The target, a response regulator from Sphingomonas (possibly a single domain of it): MATAKLLIVDDNAIVRQMIACLARELGMSVIEAASVDAARAWLAGGDVDVLLCDDDLGAGLSGVEFIVSDTMQMPATIVLMSGNPKPNGLQEGIRYLCKPFTIRQLEIELLPYPSRSDSAPGIPKSVMI

The starting design, a 63-residue minibinder: QVNFFDVFAVPSARDGRRLARVFGRVHRELVRQGAPEETVRVFAYNTRRLEEAARELERKEAQ

In silico complex, binder last:
Amino acid sequence: MATAKLLIVDDNAIVRQMIACLARELGMSVIEAASVDAARAWLAGGDVDVLLCDDDLGAGLSGVEFIVSDTMQMPATIVLMSGNPKPNGLQEGIRYLCKPFTIRQLEIELLPYPSRSDSAPGIPKSVMI
Amino acid sequence: QVNFFDVFAVPSARDGRRLARVFGRVHRELVRQGAPEETVRVFAYNTRRLEEAARELERKEAQ
Repeated sequence: MATAKLLIVDDNAIVRQMIACLARELGMSVIEAASVDAARAWLAGGDVDVLLCDDDLGAGLSGVEFIVSDTMQMPATIVLMSGNPKPNGLQEGIRYLCKPFTIRQLEIELLPYPSRSDSAPGIPKSVMI
Repeated sequence: QVNFFDVFAVPSARDGRRLARVFGRVHRELVRQGAPEETVRVFAYNTRRLEEAARELERKEAQ
């Protein structure tokens, strides 16, 4: 059974560890990166399904600047988390998780499948939730 | 450094209890791993605060 692999990029170790624990409870495999450079190294390995990136990464590139760079290989699911309201003009396809958020909101944004019971024929019930 | 209410919304007693359980698990793992005392204390503190918030929400929801 393939486990979805999450890369969390956040320079705050406490926030990163908290979210990693929650994501592991969802059944995800979690890789942690404290910096853009570490995140790039993991992305170059090509085995990341979901990127969750904090916009505030301290010095250097912000999370949004990192994500929108044409020089990176981004996974199919990209989630930007921030304490600011979603900016107008955020690139289409980037999911936005505004702090503070609920566990439910985190789950919805991290999982690529709908949480509703609407399903195509042949999709296992365990995948739909 | 981290105020958990800046990161997680707690709209119900159920949410509070779930977060408290997760924070408690992280706290126990950090202690077992010998993590820095500052980090351990932050998680222990936040767990207690979440438990208090959940109890307060339970009282309001029971009214």

The site was largely nonpolar. One target helix supplied Ile14, Val15, Met18, Cys21 and Leu22, beside a stretch from Pro100 to Ile103, while target Glu25 and Glu107 added negative charge. The binder met this surface with an N-terminal loop, hydrogen-bonded to the backbone of target Phe101, and with two helices.

All structures and effects on binding here were computed rather than measured, with outcomes resting on an interface score. Each candidate was made from the best design so far, called the template. Residues belong to the binder unless marked as the target's.

## Candidate 1

Val22 to Trp altered a first-helix residue that lay against target Cys21 and Leu22. The modelled interaction got weaker, and the mutation was dropped. The tryptophan kept target Leu22 but traded Cys21 for Met18, while the binder's Phe4 reached target Ile14. The indole was probably too bulky for a spot that suited valine.

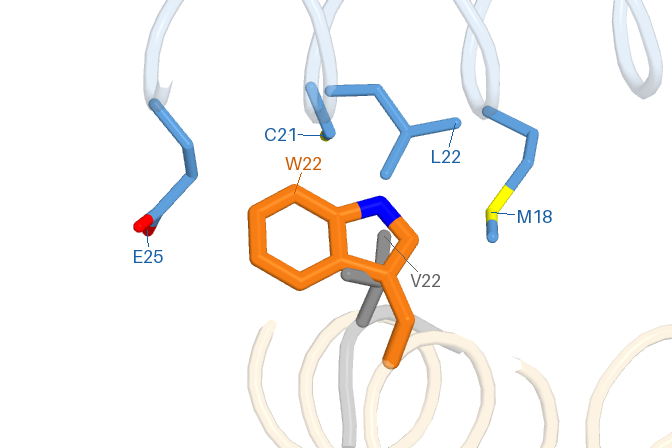
Val22 to Trp, with the old side chain in gray, the new one in orange, and target Met18, Cys21, Leu22 and Glu25 in blue. Only one of the repeated predictions is pictured each time, with dashes for its possible hydrogen bonds; the text goes by what most predictions agree on, which may be fewer bonds.

## Candidate 2

Val2 to Glu and Val7 to Ser changed the loop, where Val2 had touched target Ile14 and Val15, and Val7 target Val15 and Phe101. The predicted effect was neutral, so the template stayed. Glu2 only grazed target Asn12, but Ser7 met target Val15 and Lys99 and kept the backbone hydrogen bond to Phe101. That bond needs no particular side chain, which may have cushioned the change.

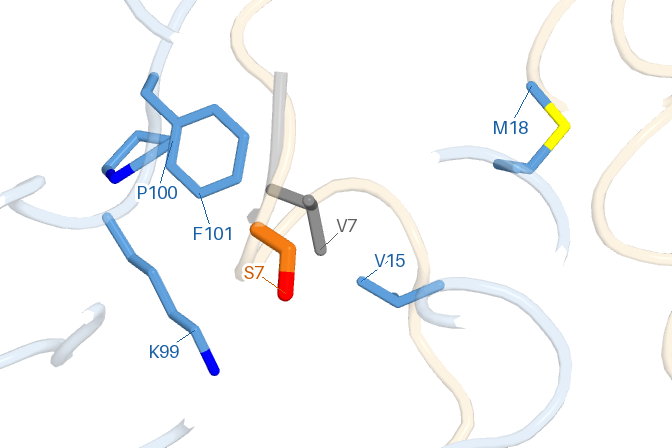
Val7 to Ser near target Val15, Lys99 and Phe101.

## Candidate 3

Phe8 to Leu came with Ala9 to Phe. In the loop, Phe8 had rested on target Met18, Leu22 and Phe101, and Ala9 on target Pro100 through Thr102. The pair was predicted to impair binding severely and was discarded. No reliable pose emerged, so contacts could not explain the result or assign it to either mutation.

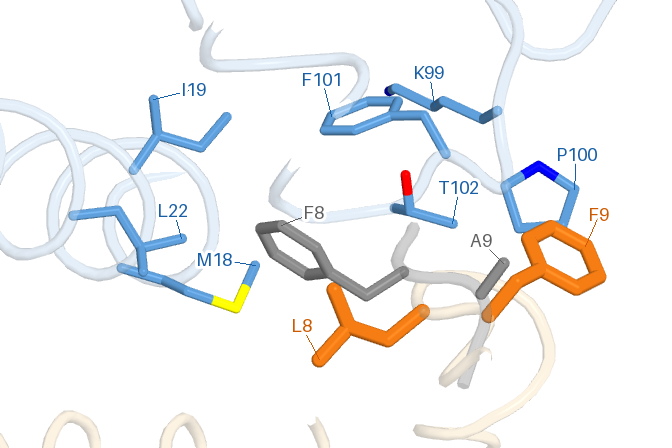
Phe8 to Leu and Ala9 to Phe, overlaid on the template's pose, near target Met18, Leu22 and Phe101.

## Candidate 4

Asp15 to Tyr and Val22 to His fell in the first helix. Asp15 had brushed target Ile103, while Val22 covered target Cys21 and Leu22. This candidate was far inferior by the score and was set aside. Tyr15 met target Thr102 and hydrogen-bonded to the Ile103 backbone, and His22 touched target Leu22 and Glu25. Arg18, however, lost target Ile103 and its salt bridge to Glu107. Either that disruption or a polar ring on a nonpolar patch could have been costly.

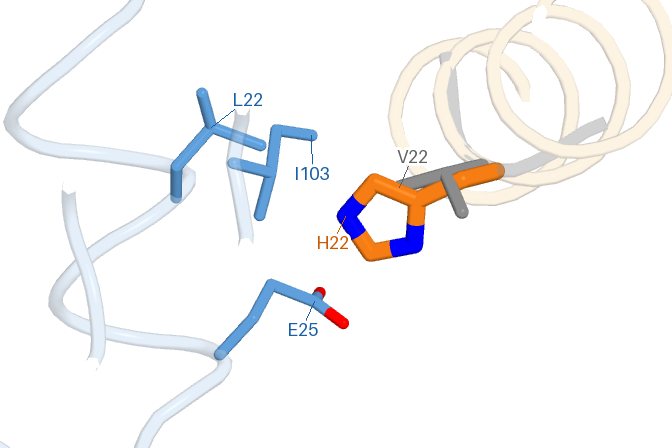
Val22 to His near target Leu22, Glu25 and Ile103, with the old binder overlaid on the new pose.

## Candidate 5

Ala9 to Gly removed a loop methyl group lying along target Pro100 through Thr102, and Phe43 to Ala took a second-helix ring off target Ile14 and Met18. The modelled interaction got stronger, and both mutations entered the template. Gly9 kept only its backbone bond to target Phe101, and Ala43 scarcely reached target Ile14. Val22 and Val26 now touched target Met18, and Phe23 target Ile14, suggesting that less bulk let the first helix settle differently.

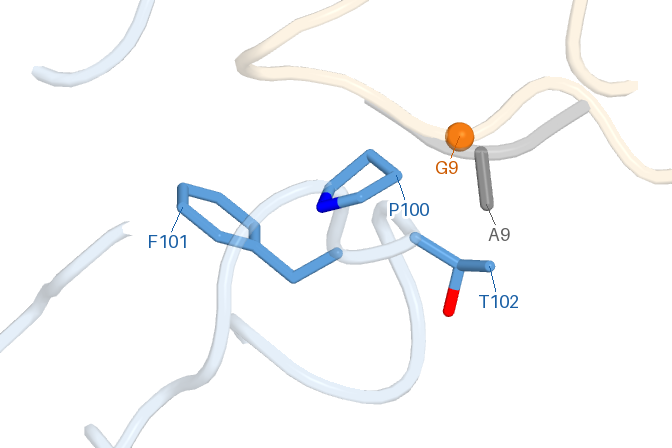
Ala9 to Gly beside target Pro100, Phe101 and Thr102.

## Candidate 6

Phe4 to Val changed a loop residue then touching target Met18, and Val42 to Ser a second-helix residue on target Ile14. The predicted effect was positive, and both were carried forward. Val4 had no lasting contact, Ser42 only skimmed target Ile14, and Val2 regained a contact with that isoleucine lost in the previous step. The loop may have seated more easily, though neither mutation was tested alone.

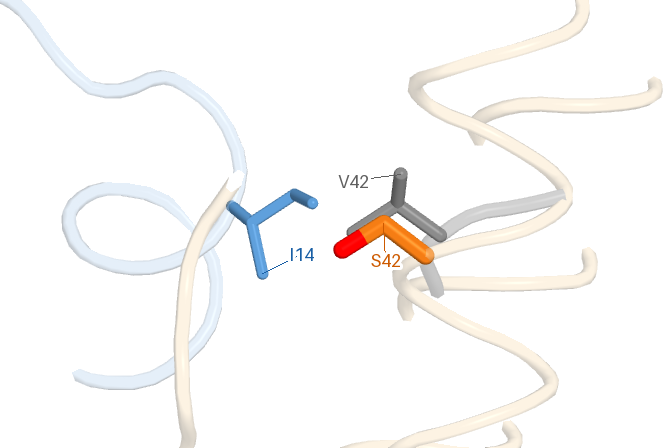
Val42 to Ser beside target Ile14.

## Candidate 7

Phe8 to Trp enlarged the loop ring on target Met18, Leu22 and Phe101, while Leu19 to Met changed a first-helix contact with target Ile103. The candidate was inferior by the score and was not kept. Trp8 added target Ile19, Ile103 and Leu106, and Met19 added target Met18, which Val26 lost. The wider reach may have come at the price of crowding.

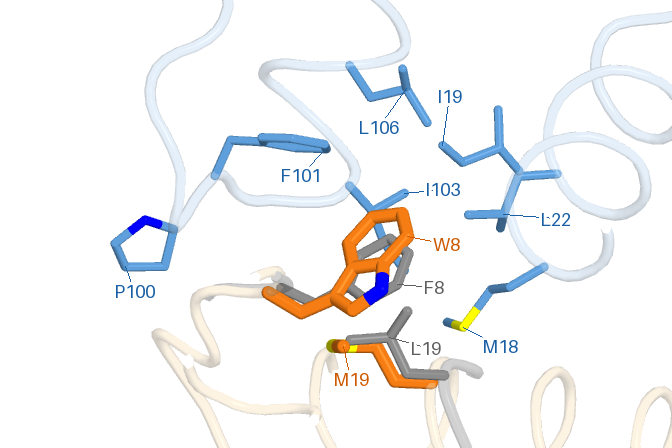
Phe8 to Trp and Leu19 to Met among target Met18, Leu22, Phe101 and Ile103.

## Candidate 8

Glu58 to Ala removed a charge late in the second helix, where the glutamate had no stable target contact. Predicted binding was essentially unchanged, and the template stood. The alanine made no lasting contact either, presumably lying too far from the site to matter.

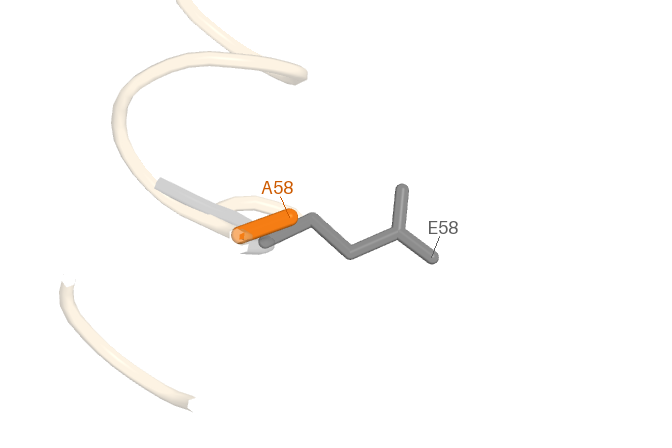
Glu58 to Ala, with no target residue near enough to show.

## Candidate 9

Glu29 to Asp shortened a first-helix residue grazing target Gln17, and Ser42 to Asp added charge at the fringe of target Ile14. The modelled interaction held about level, and neither was adopted. Asp29 remained marginal, while Asp42 lay more fully against target Ile14. A carboxylate probably gains little from a hydrocarbon neighbor.

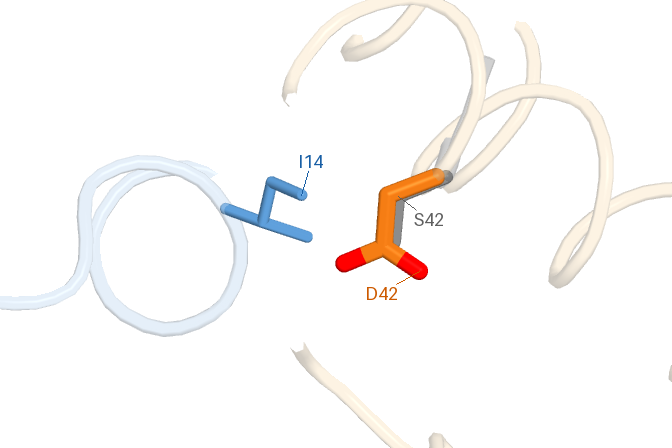
Ser42 to Asp beside target Ile14.

## Candidate 10

Ser12 to Asp affected a loop residue with no regular target partner, and Thr39 to Leu a second-helix residue on target Ile14. By the score this was roughly a tie, leaving the template in place. Asp12 stayed free and Leu39 touched the same isoleucine, so the extra hydrocarbon apparently found nothing new to cover.

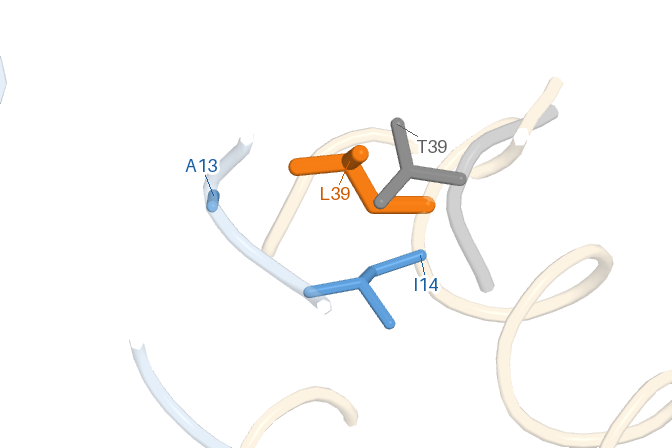
Thr39 to Leu near target Ala13 and Ile14.

## Candidate 11

Gly9 to Arg was paired with Arg18 to Val. Gly9 had bonded to the backbone of target Phe101, while Arg18, in the first helix, touched target Ile103 and formed salt bridges with Glu25 and Glu107. The predicted effect was negligible, and neither was retained. Arg9 kept the backbone bond and lay along target Pro100 through Thr102. Val18 held target Ile103, and Arg21 paired with target Glu25. These contacts may have offset the lost bridges.

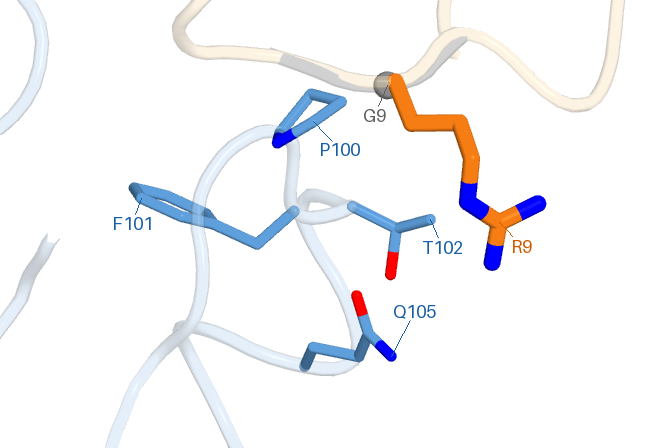
Gly9 to Arg near target Pro100, Phe101, Thr102 and Gln105.

## Candidate 12

Arg18 to Leu replaced the same arginine, on target Ile103, Glu25 and Glu107, and Thr39 to Glu changed a contact with target Ile14. The modelled interaction was about as strong as before, so the template remained. Leu18 and Glu39 each kept their isoleucine partner, Leu19 gained target Met18 and Leu22, and Val26 lost target Met18. Nonpolar packing seemed able to stand in for the arginine's salt bridges.

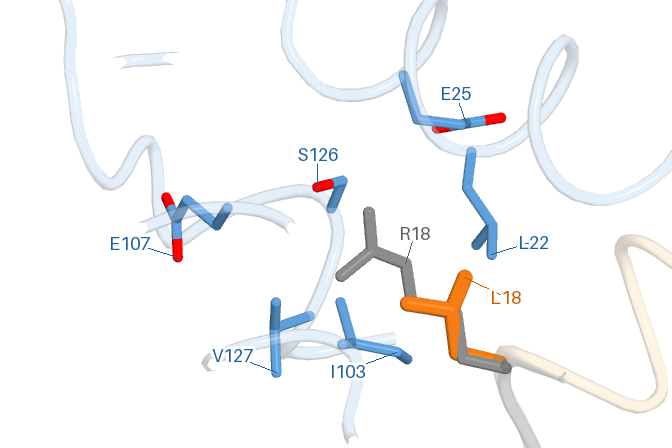
Arg18 to Leu near target Glu25, Ile103 and Glu107.

## Candidate 13

Ser42 to Ala removed a hydroxyl from a residue just within reach of target Ile14. It was predicted to make little difference to binding, and serine stayed. The alanine's contact was equally faint, suggesting that the hydroxyl contributed little.

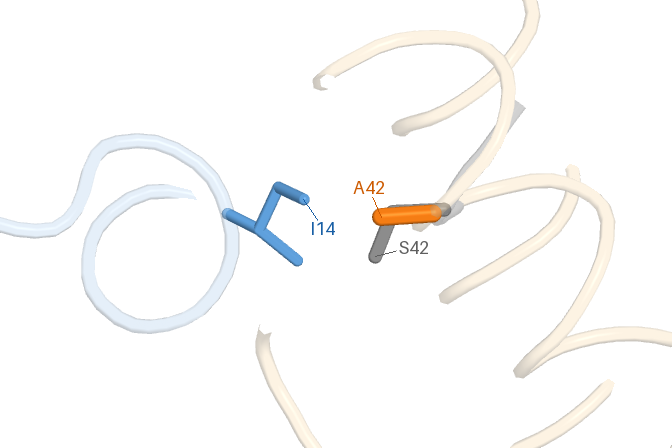
Ser42 to Ala beside target Ile14.

## Candidate 14

Phe23 to Ala removed a first-helix ring from target Ile14 and Met18. The mutation was predicted to improve binding and joined the template. Ala23 still touched target Met18. Elsewhere, Val2 gained target Asn12, Arg25 target Cys21, and Ala43 target Ile14, although Phe8 lost target Leu22. The ring had probably kept its neighbors from fitting closely against the target helix.

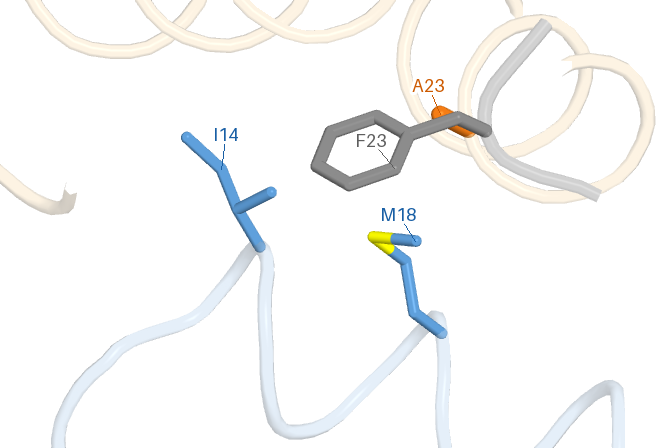
Phe23 to Ala beside target Ile14 and Met18.

## Candidate 15

Glu29 to Asn neutralized a residue in glancing contact with target Gln17. The candidate was comparable to the template by the score and was not taken up. Asn29 stayed peripheral, Gln33 formed a hydrogen bond to target Gln17, and Arg25 left target Cys21. The gain and loss may have cancelled.

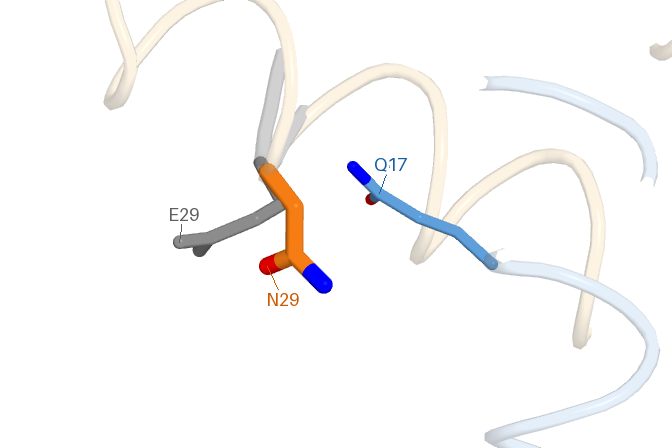
Glu29 to Asn beside target Gln17.

## Candidate 16

Val2 to Leu and Phe8 to Gln both changed the loop. Val2 had touched target Asn12, Ile14 and Val15, and Phe8 target Met18, Ile19 and Phe101. The predicted effect was strongly negative, and the pair was rejected. Leu2 kept only target Ile14, and Gln8 found no stable partner. Val4 replaced Val7 against target Val15 and in the backbone bond to Phe101. The loop had apparently slipped, plausibly for want of its aromatic anchor, though Leu2 may have contributed.

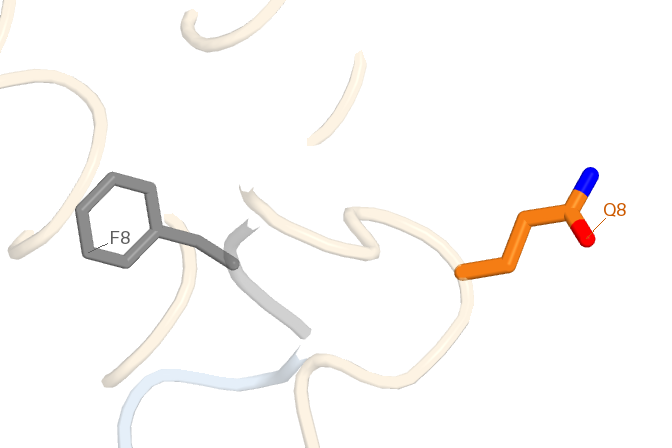
Phe8 to Gln, with the old binder overlaid on the new pose and no target residue near enough to show.

## Final design

Candidate 14 was the best overall: QVNVFDVFGVPSARDGRRLARVAGRVHRELVRQGAPEETVRSAAYNTRRLEEAARELERKEAQ

It carried Phe4 to Val, Ala9 to Gly, Phe23 to Ala, Val42 to Ser and Phe43 to Ala, each a move to a smaller side chain. It was far superior to the start by the score, with a confidently predicted interface.

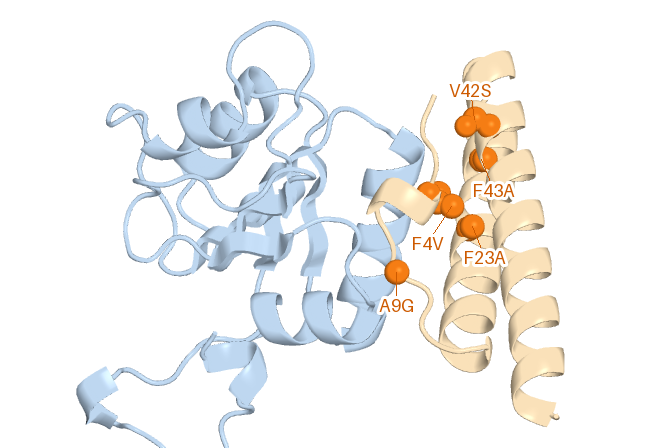
The final complex, with the target pale blue, the binder pale orange and side chains differing from the start as orange spheres.

## What the predictions favored

The predictions favored a loop bonded through the backbones of positions 7 and 9 to target Phe101, with Phe8 against target Met18, Ile19 and Phe101. Every candidate replacing Phe8 fared worse, although each carried a second mutation. In the first helix, they favored compact, nonpolar Val22 on target Met18, Cys21 and Leu22, and a small residue at position 23. Less bulk at positions 4, 9, 42 and 43 was also favored, on evidence from paired mutations.

Arg18 and Leu19 covered target Ile103, while Val2, Thr39 and Ala43 surrounded target Ile14. Arg18, Arg21 and Arg25 complemented the target's glutamates, though position 18 also tolerated valine or leucine. Candidates varying positions 12, 29, 39 and 58 changed little. The choices to avoid, by these predictions, were giving up Phe8 and placing large rings at positions 22 or 23, against the target helix.